Scientist: The target is a DUF397 domain-containing protein: MADIPPNLDWVRAAPEDAEGPGPWIEIAFGEGDDGEAPVYIRETNDPDNVVTTNRRKWDAFVLGVQAGEFDHFVEGLEDAENSAP

The starting nanobody, numbered sequentially like the target, is: QVQLQESGGGLVQSGGSLRLSCAASRNIRAFLAMGWYRQAPGNQRELVASILISGTLYYVDSVKGRFTISRDIAENTVYLQMNSLNPEDTAVYYCKGVLFAGSALVSYWGKGTQVTVSS

Predicted structure:
């Protein structure tokens, strides 16, 4: 899969006030809304190196994050400030 | 920093409806997922419904067909429409959002809104 569509709507999955050179993760959704629809992922430090996956795999990853399967990669700075029991 | 503010909770009779809102201080389009959790007294907080960055919707089995999650990107708000409520739905409902901070995953929680369903 070498052909990346031009004019993808890249979304930086980061706080709007994030500044500096990064690296930042950006995500774009190709055409389609089924599980085979392509999903494109890049880092801003190496934007020509695009990883291609699909909606099914991407959504499974995100659901795993929500279910706590990746909690050791999740840092809750806001949780510490807000709930510090 | 991201702040999430829930509203729309309250007391409702069994069979009734409520609509919860979660207003975010940041553009919600960038969240990997936003969702609703609930915690009844003496229980662990559980995921109820979520809307993923892809647009995919998820619901726990006990609320399927009764609850609908949606978002309004222009208003930076996520909603939970809760229909056919029963006393087992009584809980504090929390909004959660997950996004990247650099390469790390970060979660933000709201302070919660109480939903009480009377028999």
């Amino acid at each position: 899969m070498a052909d990346i569509p031009p004019n993808l709507d890249w979304v930086r999955a980061a706080p709007e006030d994030a500044e500096g050179p990064g690296p930042w993760i950006e995500i774009a959704f190709g055409e389609g809304d089924d599980g085979e629809a392509p999903v494109y992922i890049r880092e801003t430090n190496d934007p020509d190196n695009v990883v291609t996956t699909n909606r099914r795999k991407w959504d499974a990853f995100v659901l795993g994050v929500q279910a706590g399967e990746f909690d050791h990669f999740v840092e809750g700075l806001e949780d510490a400030e807000n709930s510090a029991p | 920093q991201v702040q999430l503010q829930e509203s729309g909770g309250g007391l409702v009779q069994s069979g009734g409806s409520l609509r919860l809102s979660c207003a975010a201080s940041r553009n919600i389009r960038a969240f990997l997922a936003m969702g609703w959790y609930r915690q009844a007294p003496g229980n662990q907080r559980e995921l109820v419904a979520s809307i993923l960055i892809s647009g995919t919707l998820y619901y726990v089995d006990s609320v399927k067909g009764r609850f609908t999650i949606s978002r309004d990107i222009a208003e930076n708000t996520v909603y939970l429409q809760m229909n056919s409520l029963n006393p087992e739905d009584t809980a504090v409902y929390y909004c959660k959002g997950v996004l990247f901070a650099g390469s790390a995953l970060v979660s933000y929680w709201g302070k919660g809104t109480q939903v009480t369903v009377s028999s």

All structures and effects on binding here are computed, not measured.

Suppose the binder gets Ala30 to Val and Ser107 to Lys. What happens to binding?

Colleague: Probably little, so the starting design remains the template, our best so far. In CDR3, Lys107 gains a salt bridge to target Asp71, but binder Phe100 loses contacts, perhaps offsetting it. CDR1 position 30 stays peripheral.

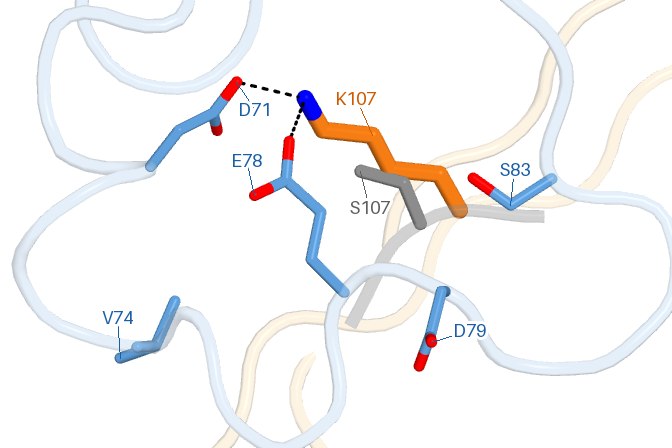
Ser107 to Lys, old side chain gray and new orange, with target residues including Asp71 and Val74 in blue. In every panel, a dashed line is a polar contact in that particular model; the discussion ignores those that don't recur across predictions.

Scientist: Do Arg29 to Lys, Met34 to Ile, Leu57 to Thr and Ser107 to Ala weaken binding?

Colleague: No, predicted binding looks unaffected, and the template stays. Still positive, Lys29 preserves CDR1's salt bridge to target Asp9. The other positions make little contact before or after.

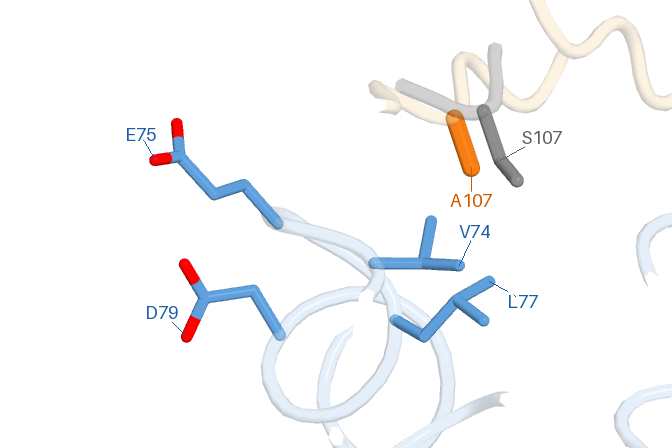
Ser107 to Ala beside target Val74 and Glu75.

Scientist: Is the candidate with Leu32 to Thr, Tyr58 to Ser, Ser107 to Asn and Tyr108 to Ser an improvement?

Colleague: No, it's a predicted step backward, with no reliable placement on the target. Template Leu32 rests against target Trp58, and Tyr58 against target Leu63. Small polar replacements may cover these hydrophobic residues poorly.

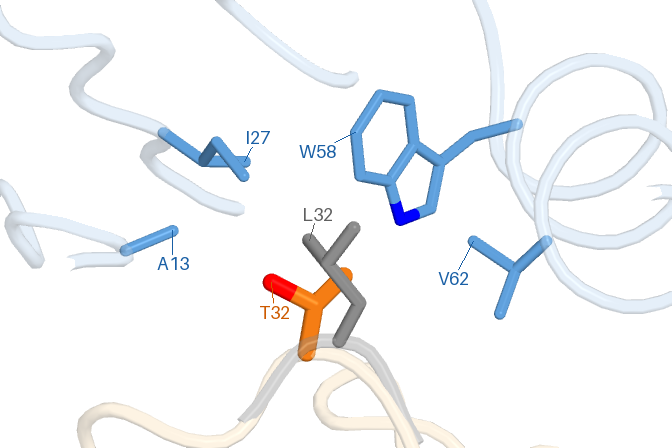
Leu32 to Thr, overlaid on the template's pose, near target Trp58 and Val62.

Scientist: What if we introduce Ser50 to Leu, Ser54 to Thr, Gly102 to Phe and Val106 to Ile?

Colleague: Binding would probably weaken, and the docking becomes uncertain. In the template's CDR2, Ser50 and Ser54 hydrogen-bond to target Gln66 and Asp59 respectively. Every replacement adds bulk, so crowding is plausible, though its location is unclear.

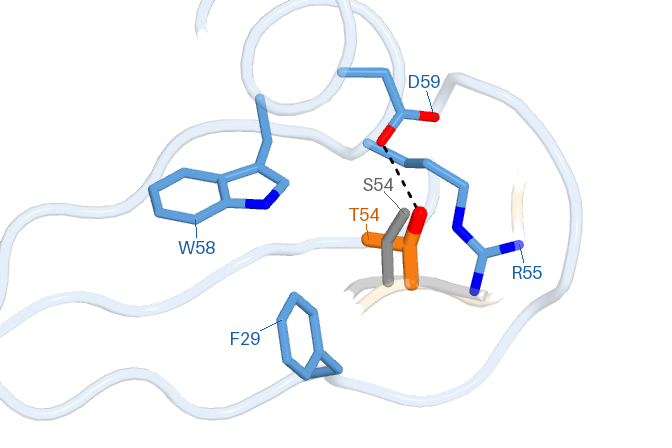
Ser54 to Thr among target Phe29, Arg55 and Asp59.

Scientist: Do Thr56 to Ile and Leu105 to Gly weaken binding?

Colleague: Yes, they're predicted to, leaving no dependable pose. Isoleucine lacks the hydroxyl Thr56 offers target Asp59, while glycine removes the side chain lying against target Val65, Phe73 and Val74. Either loss could matter.

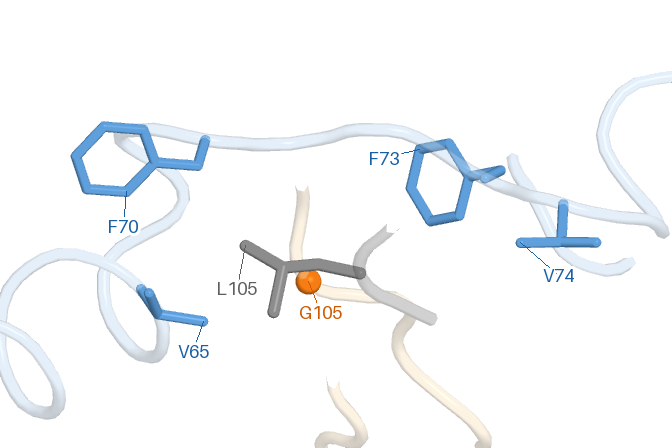
Leu105 to Gly with target Val65, Phe73 and Val74.

Scientist: Does Asn27 to Ser with Ser50 to Asp beat the template?

Colleague: No, it's modelled as on par and isn't kept. The shorter Ser27 only grazes target Glu16, where asparagine packs. Asp50, also a hydrogen-bond acceptor, keeps the bond to target Gln66.

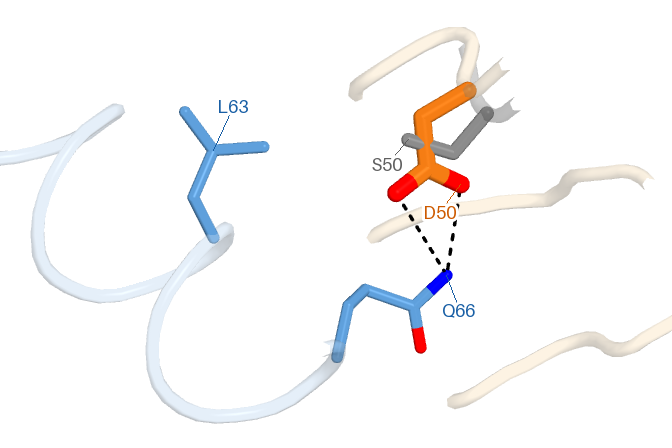
Ser50 to Asp beside target Leu63 and Gln66.

Scientist: Suppose we make Ala33 to Tyr, Tyr58 to Pro, Ala104 to Pro and Ser107 to Ala. What happens?

Colleague: Binding would likely improve greatly, and this becomes the template. The pose shifts. The larger Tyr33 reaches the target's helical Val62 as well as Gln66, and Pro58 still covers target Leu63. Pro104 now leans on target Glu75, with which Ala107 forms a backbone hydrogen bond. Ala107 lacks that bond in the earlier candidate, so context probably matters, and no single mutation earns the credit.

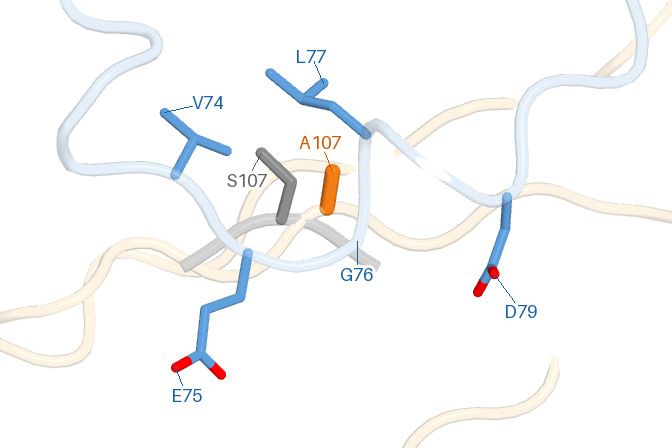
Ser107 to Ala alongside target Val74, Glu75 and Leu77.

Scientist: Do Leu57 to Ile and Ala101 to Glu weaken binding?

Colleague: No, they strengthen predicted binding, and both carry forward. Their own contacts don't explain it: position 57 has no stable partner, and 101 still only brushes target Ala14 and Pro15. Elsewhere, binder Arg26 gains a hydrogen bond to that alanine's backbone.

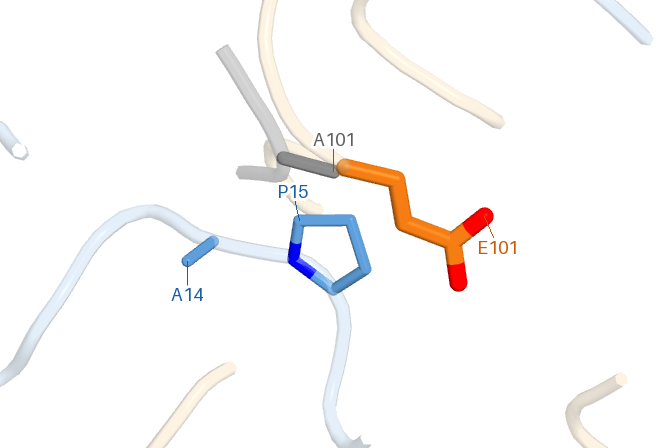
Ala101 to Glu near target Ala14 and Pro15.

Scientist: Is Ser50 to Lys with Ser54 to Gly an improvement?

Colleague: No, it's a large predicted setback, without a trustworthy pose. Glycine removes the hydroxyl bonding to target Asp59, and a long, charged lysine may fit poorly where serine bonds to target Gln66.

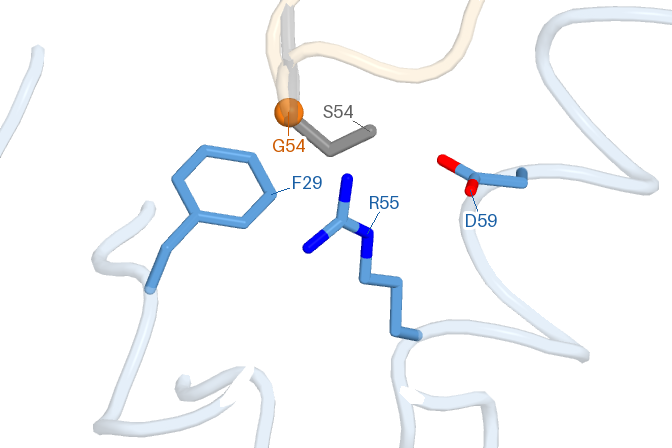
Ser54 to Gly, overlaid on the template's pose, with target Phe29, Arg55 and Asp59.

Scientist: What would Ser50 to Leu and Val98 to Leu do?

Colleague: Probably very little to binding, so the template stands. Leu50 trades the hydrogen bond to target Gln66 for packing, while binder Tyr37 picks up a bond to that glutamine, possibly compensating. Position 98 stays marginal.

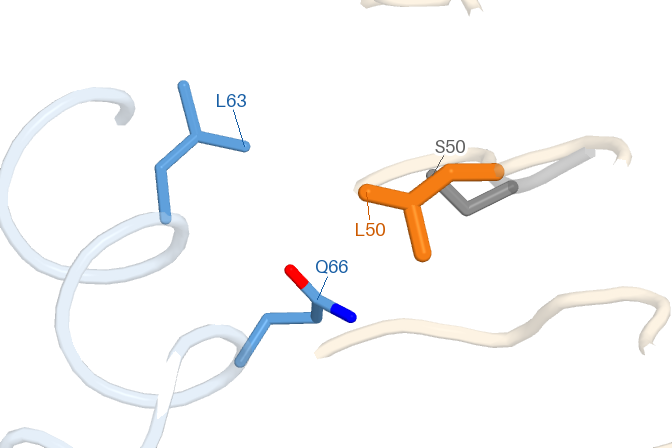
Ser50 to Leu beside target Leu63 and Gln66.

Scientist: Do Arg26 to Asn and Arg29 to Tyr weaken binding?

Colleague: Yes, in the prediction they do. Position 26 moves its hydrogen bond from the backbone of target Ala14 to that of Glu16. Tyr29 meets target Val11 but forfeits the salt bridge to Asp9. Losing positive charge beside this acidic loop may be the cost.

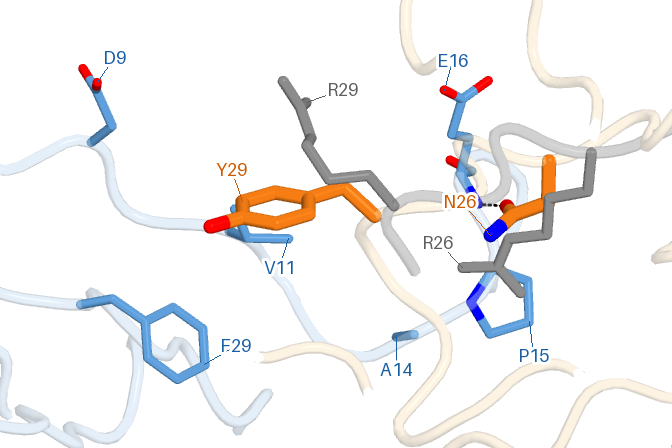
Arg26 to Asn and Arg29 to Tyr along target Asp9, Val11 and Glu16.

Scientist: Is Ser50 to Ala with Leu52 to Ile better than the template?

Colleague: No, it's computed to be far worse. Ala50 loses the bond to target Gln66. Ile52 keeps leucine's contacts with target Asp59, Val62 and Leu63, but the pose shifts and CDR1 loses contacts. Isoleucine's different branching might seat the binder less well.

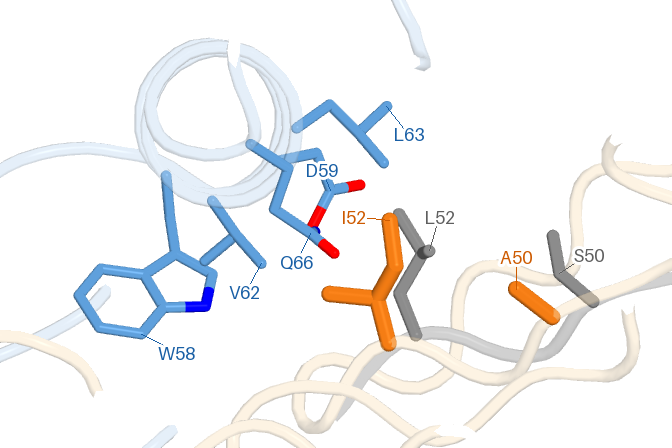
Ser50 to Ala and Leu52 to Ile facing target Asp59, Val62, Leu63 and Gln66.

Scientist: Suppose Gly55 to Tyr and Thr56 to Asn go in. How does binding respond?

Colleague: It would probably weaken sharply, and no convincing pose emerges. Template Thr56 hydrogen-bonds to target Arg55 and Asp59. Asparagine may miss that geometry, or tyrosine may strain CDR2 where glycine merely skims the target.

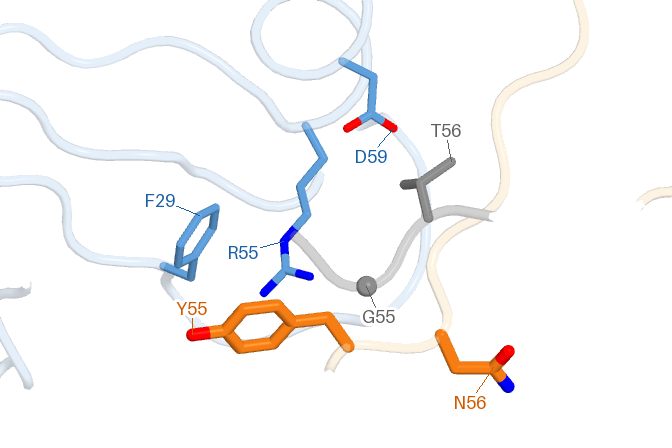
Gly55 to Tyr and Thr56 to Asn near target Phe29, Arg55 and Asp59.

Scientist: Do Leu99 to Thr and Val106 to Gly weaken binding?

Colleague: No, they greatly strengthen it in the prediction, giving a new template. Direct contacts offer no explanation: position 99 has no steady partner either way, and 106 still just grazes target Val74 and Glu75. Smaller side chains may let CDR3 settle differently. Binder Asn27, Arg29 and Phe100 gain contacts with target Glu16, Trp10 and Ala14 respectively, though other contacts disappear.

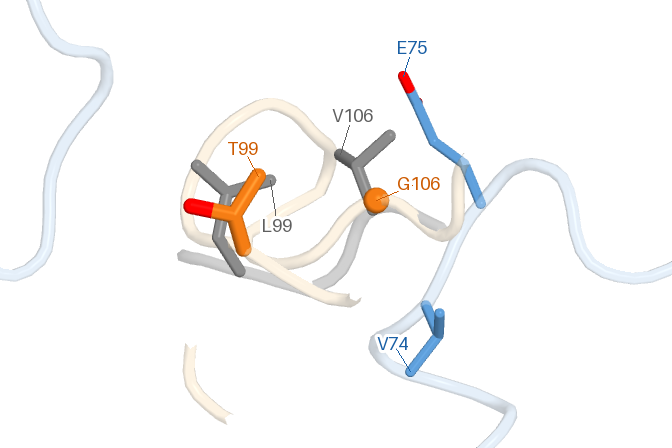
Leu99 to Thr and Val106 to Gly with target Val74 and Glu75.

Scientist: Is Arg29 to Lys with Tyr33 to Ala an improvement?

Colleague: No, it's an expected step backward. Lys29 keeps the salt bridge to target Asp9 but loses the bond to Trp10's backbone, and Ala33 no longer reaches target Val62. Lysine's earlier tolerance points toward the missing tyrosine, but that template differs.

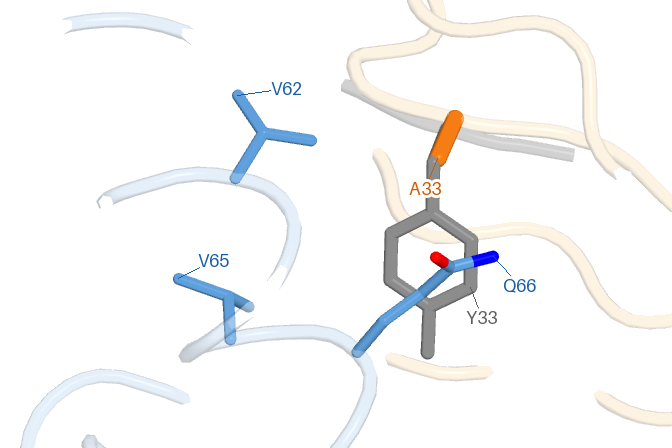
Tyr33 to Ala opposite target Val62, Val65 and Gln66.

Scientist: What happens with Ala30 to Trp, Leu52 to Tyr, Ile53 to Leu and Ser103 to Ile?

Colleague: Binding would probably fall steeply, with the binder's placement unresolved. The large aromatics may crowd the interface, Leu53 may fit target Phe29 and Trp58 less well than isoleucine, and Ile103 lacks serine's hydroxyl for bonding to target Glu75.

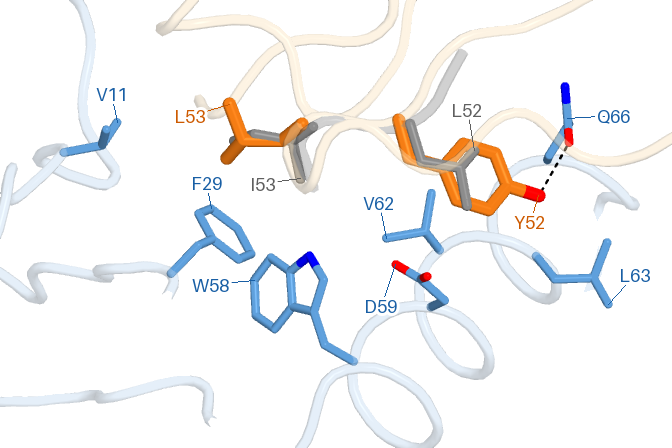
Leu52 to Tyr and Ile53 to Leu among target Phe29, Trp58, Asp59 and Val62.

Scientist: Which design is best overall?

Colleague: The template carrying Ala33 to Tyr, Leu57 to Ile, Tyr58 to Pro, Leu99 to Thr, Ala101 to Glu, Ala104 to Pro, Val106 to Gly and Ser107 to Ala. Its interface is confidently modelled, and its predicted binding far exceeds the starting design's.

Its sequence is: QVQLQESGGGLVQSGGSLRLSCAASRNIRAFLYMGWYRQAPGNQRELVASILISGTIPYVDSVKGRFTISRDIAENTVYLQMNSLNPEDTAVYYCKGVTFEGSPLGAYWGKGTQVTVSS

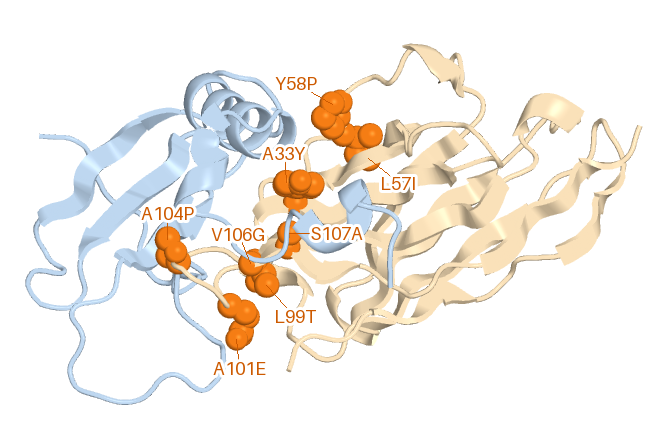
The final complex, target pale blue and binder pale orange, with side chains that differ from the start as orange spheres.

Scientist: What does this target want from a binder?

Colleague: The mutations come in groups, so each position's preference is an inference. The predictions favor hydrophobic cover for target Phe29 and the helix from Trp58 to Gln66, supplied by binder Leu32, Tyr33, Leu52, Ile53 and Pro58. They also favor small hydroxyl side chains at binder 54 and 56 for target Arg55 and Asp59, and positive CDR1 residues by the acidic loop, with Arg29 meeting target Asp9.

In CDR3, they favor aromatic Phe100 against target Ala13 and Ala14, hydrophobic Leu105 against target Val74, and backbone bonds from binder 105 and 107 to the target's Phe73 to Glu75 stretch. The smaller Thr99 and Gly106 seem to help indirectly as a pair.

Binder position 50 can accept Asp or Leu, whereas Lys and Ala appear only in much poorer candidates. The predictions discourage bulky aromatics at binder 52 or 55, stripping the hydroxyls at 54 and 56, removing both CDR1 positive charges, and shrinking the side chains at 32, 33 or 105.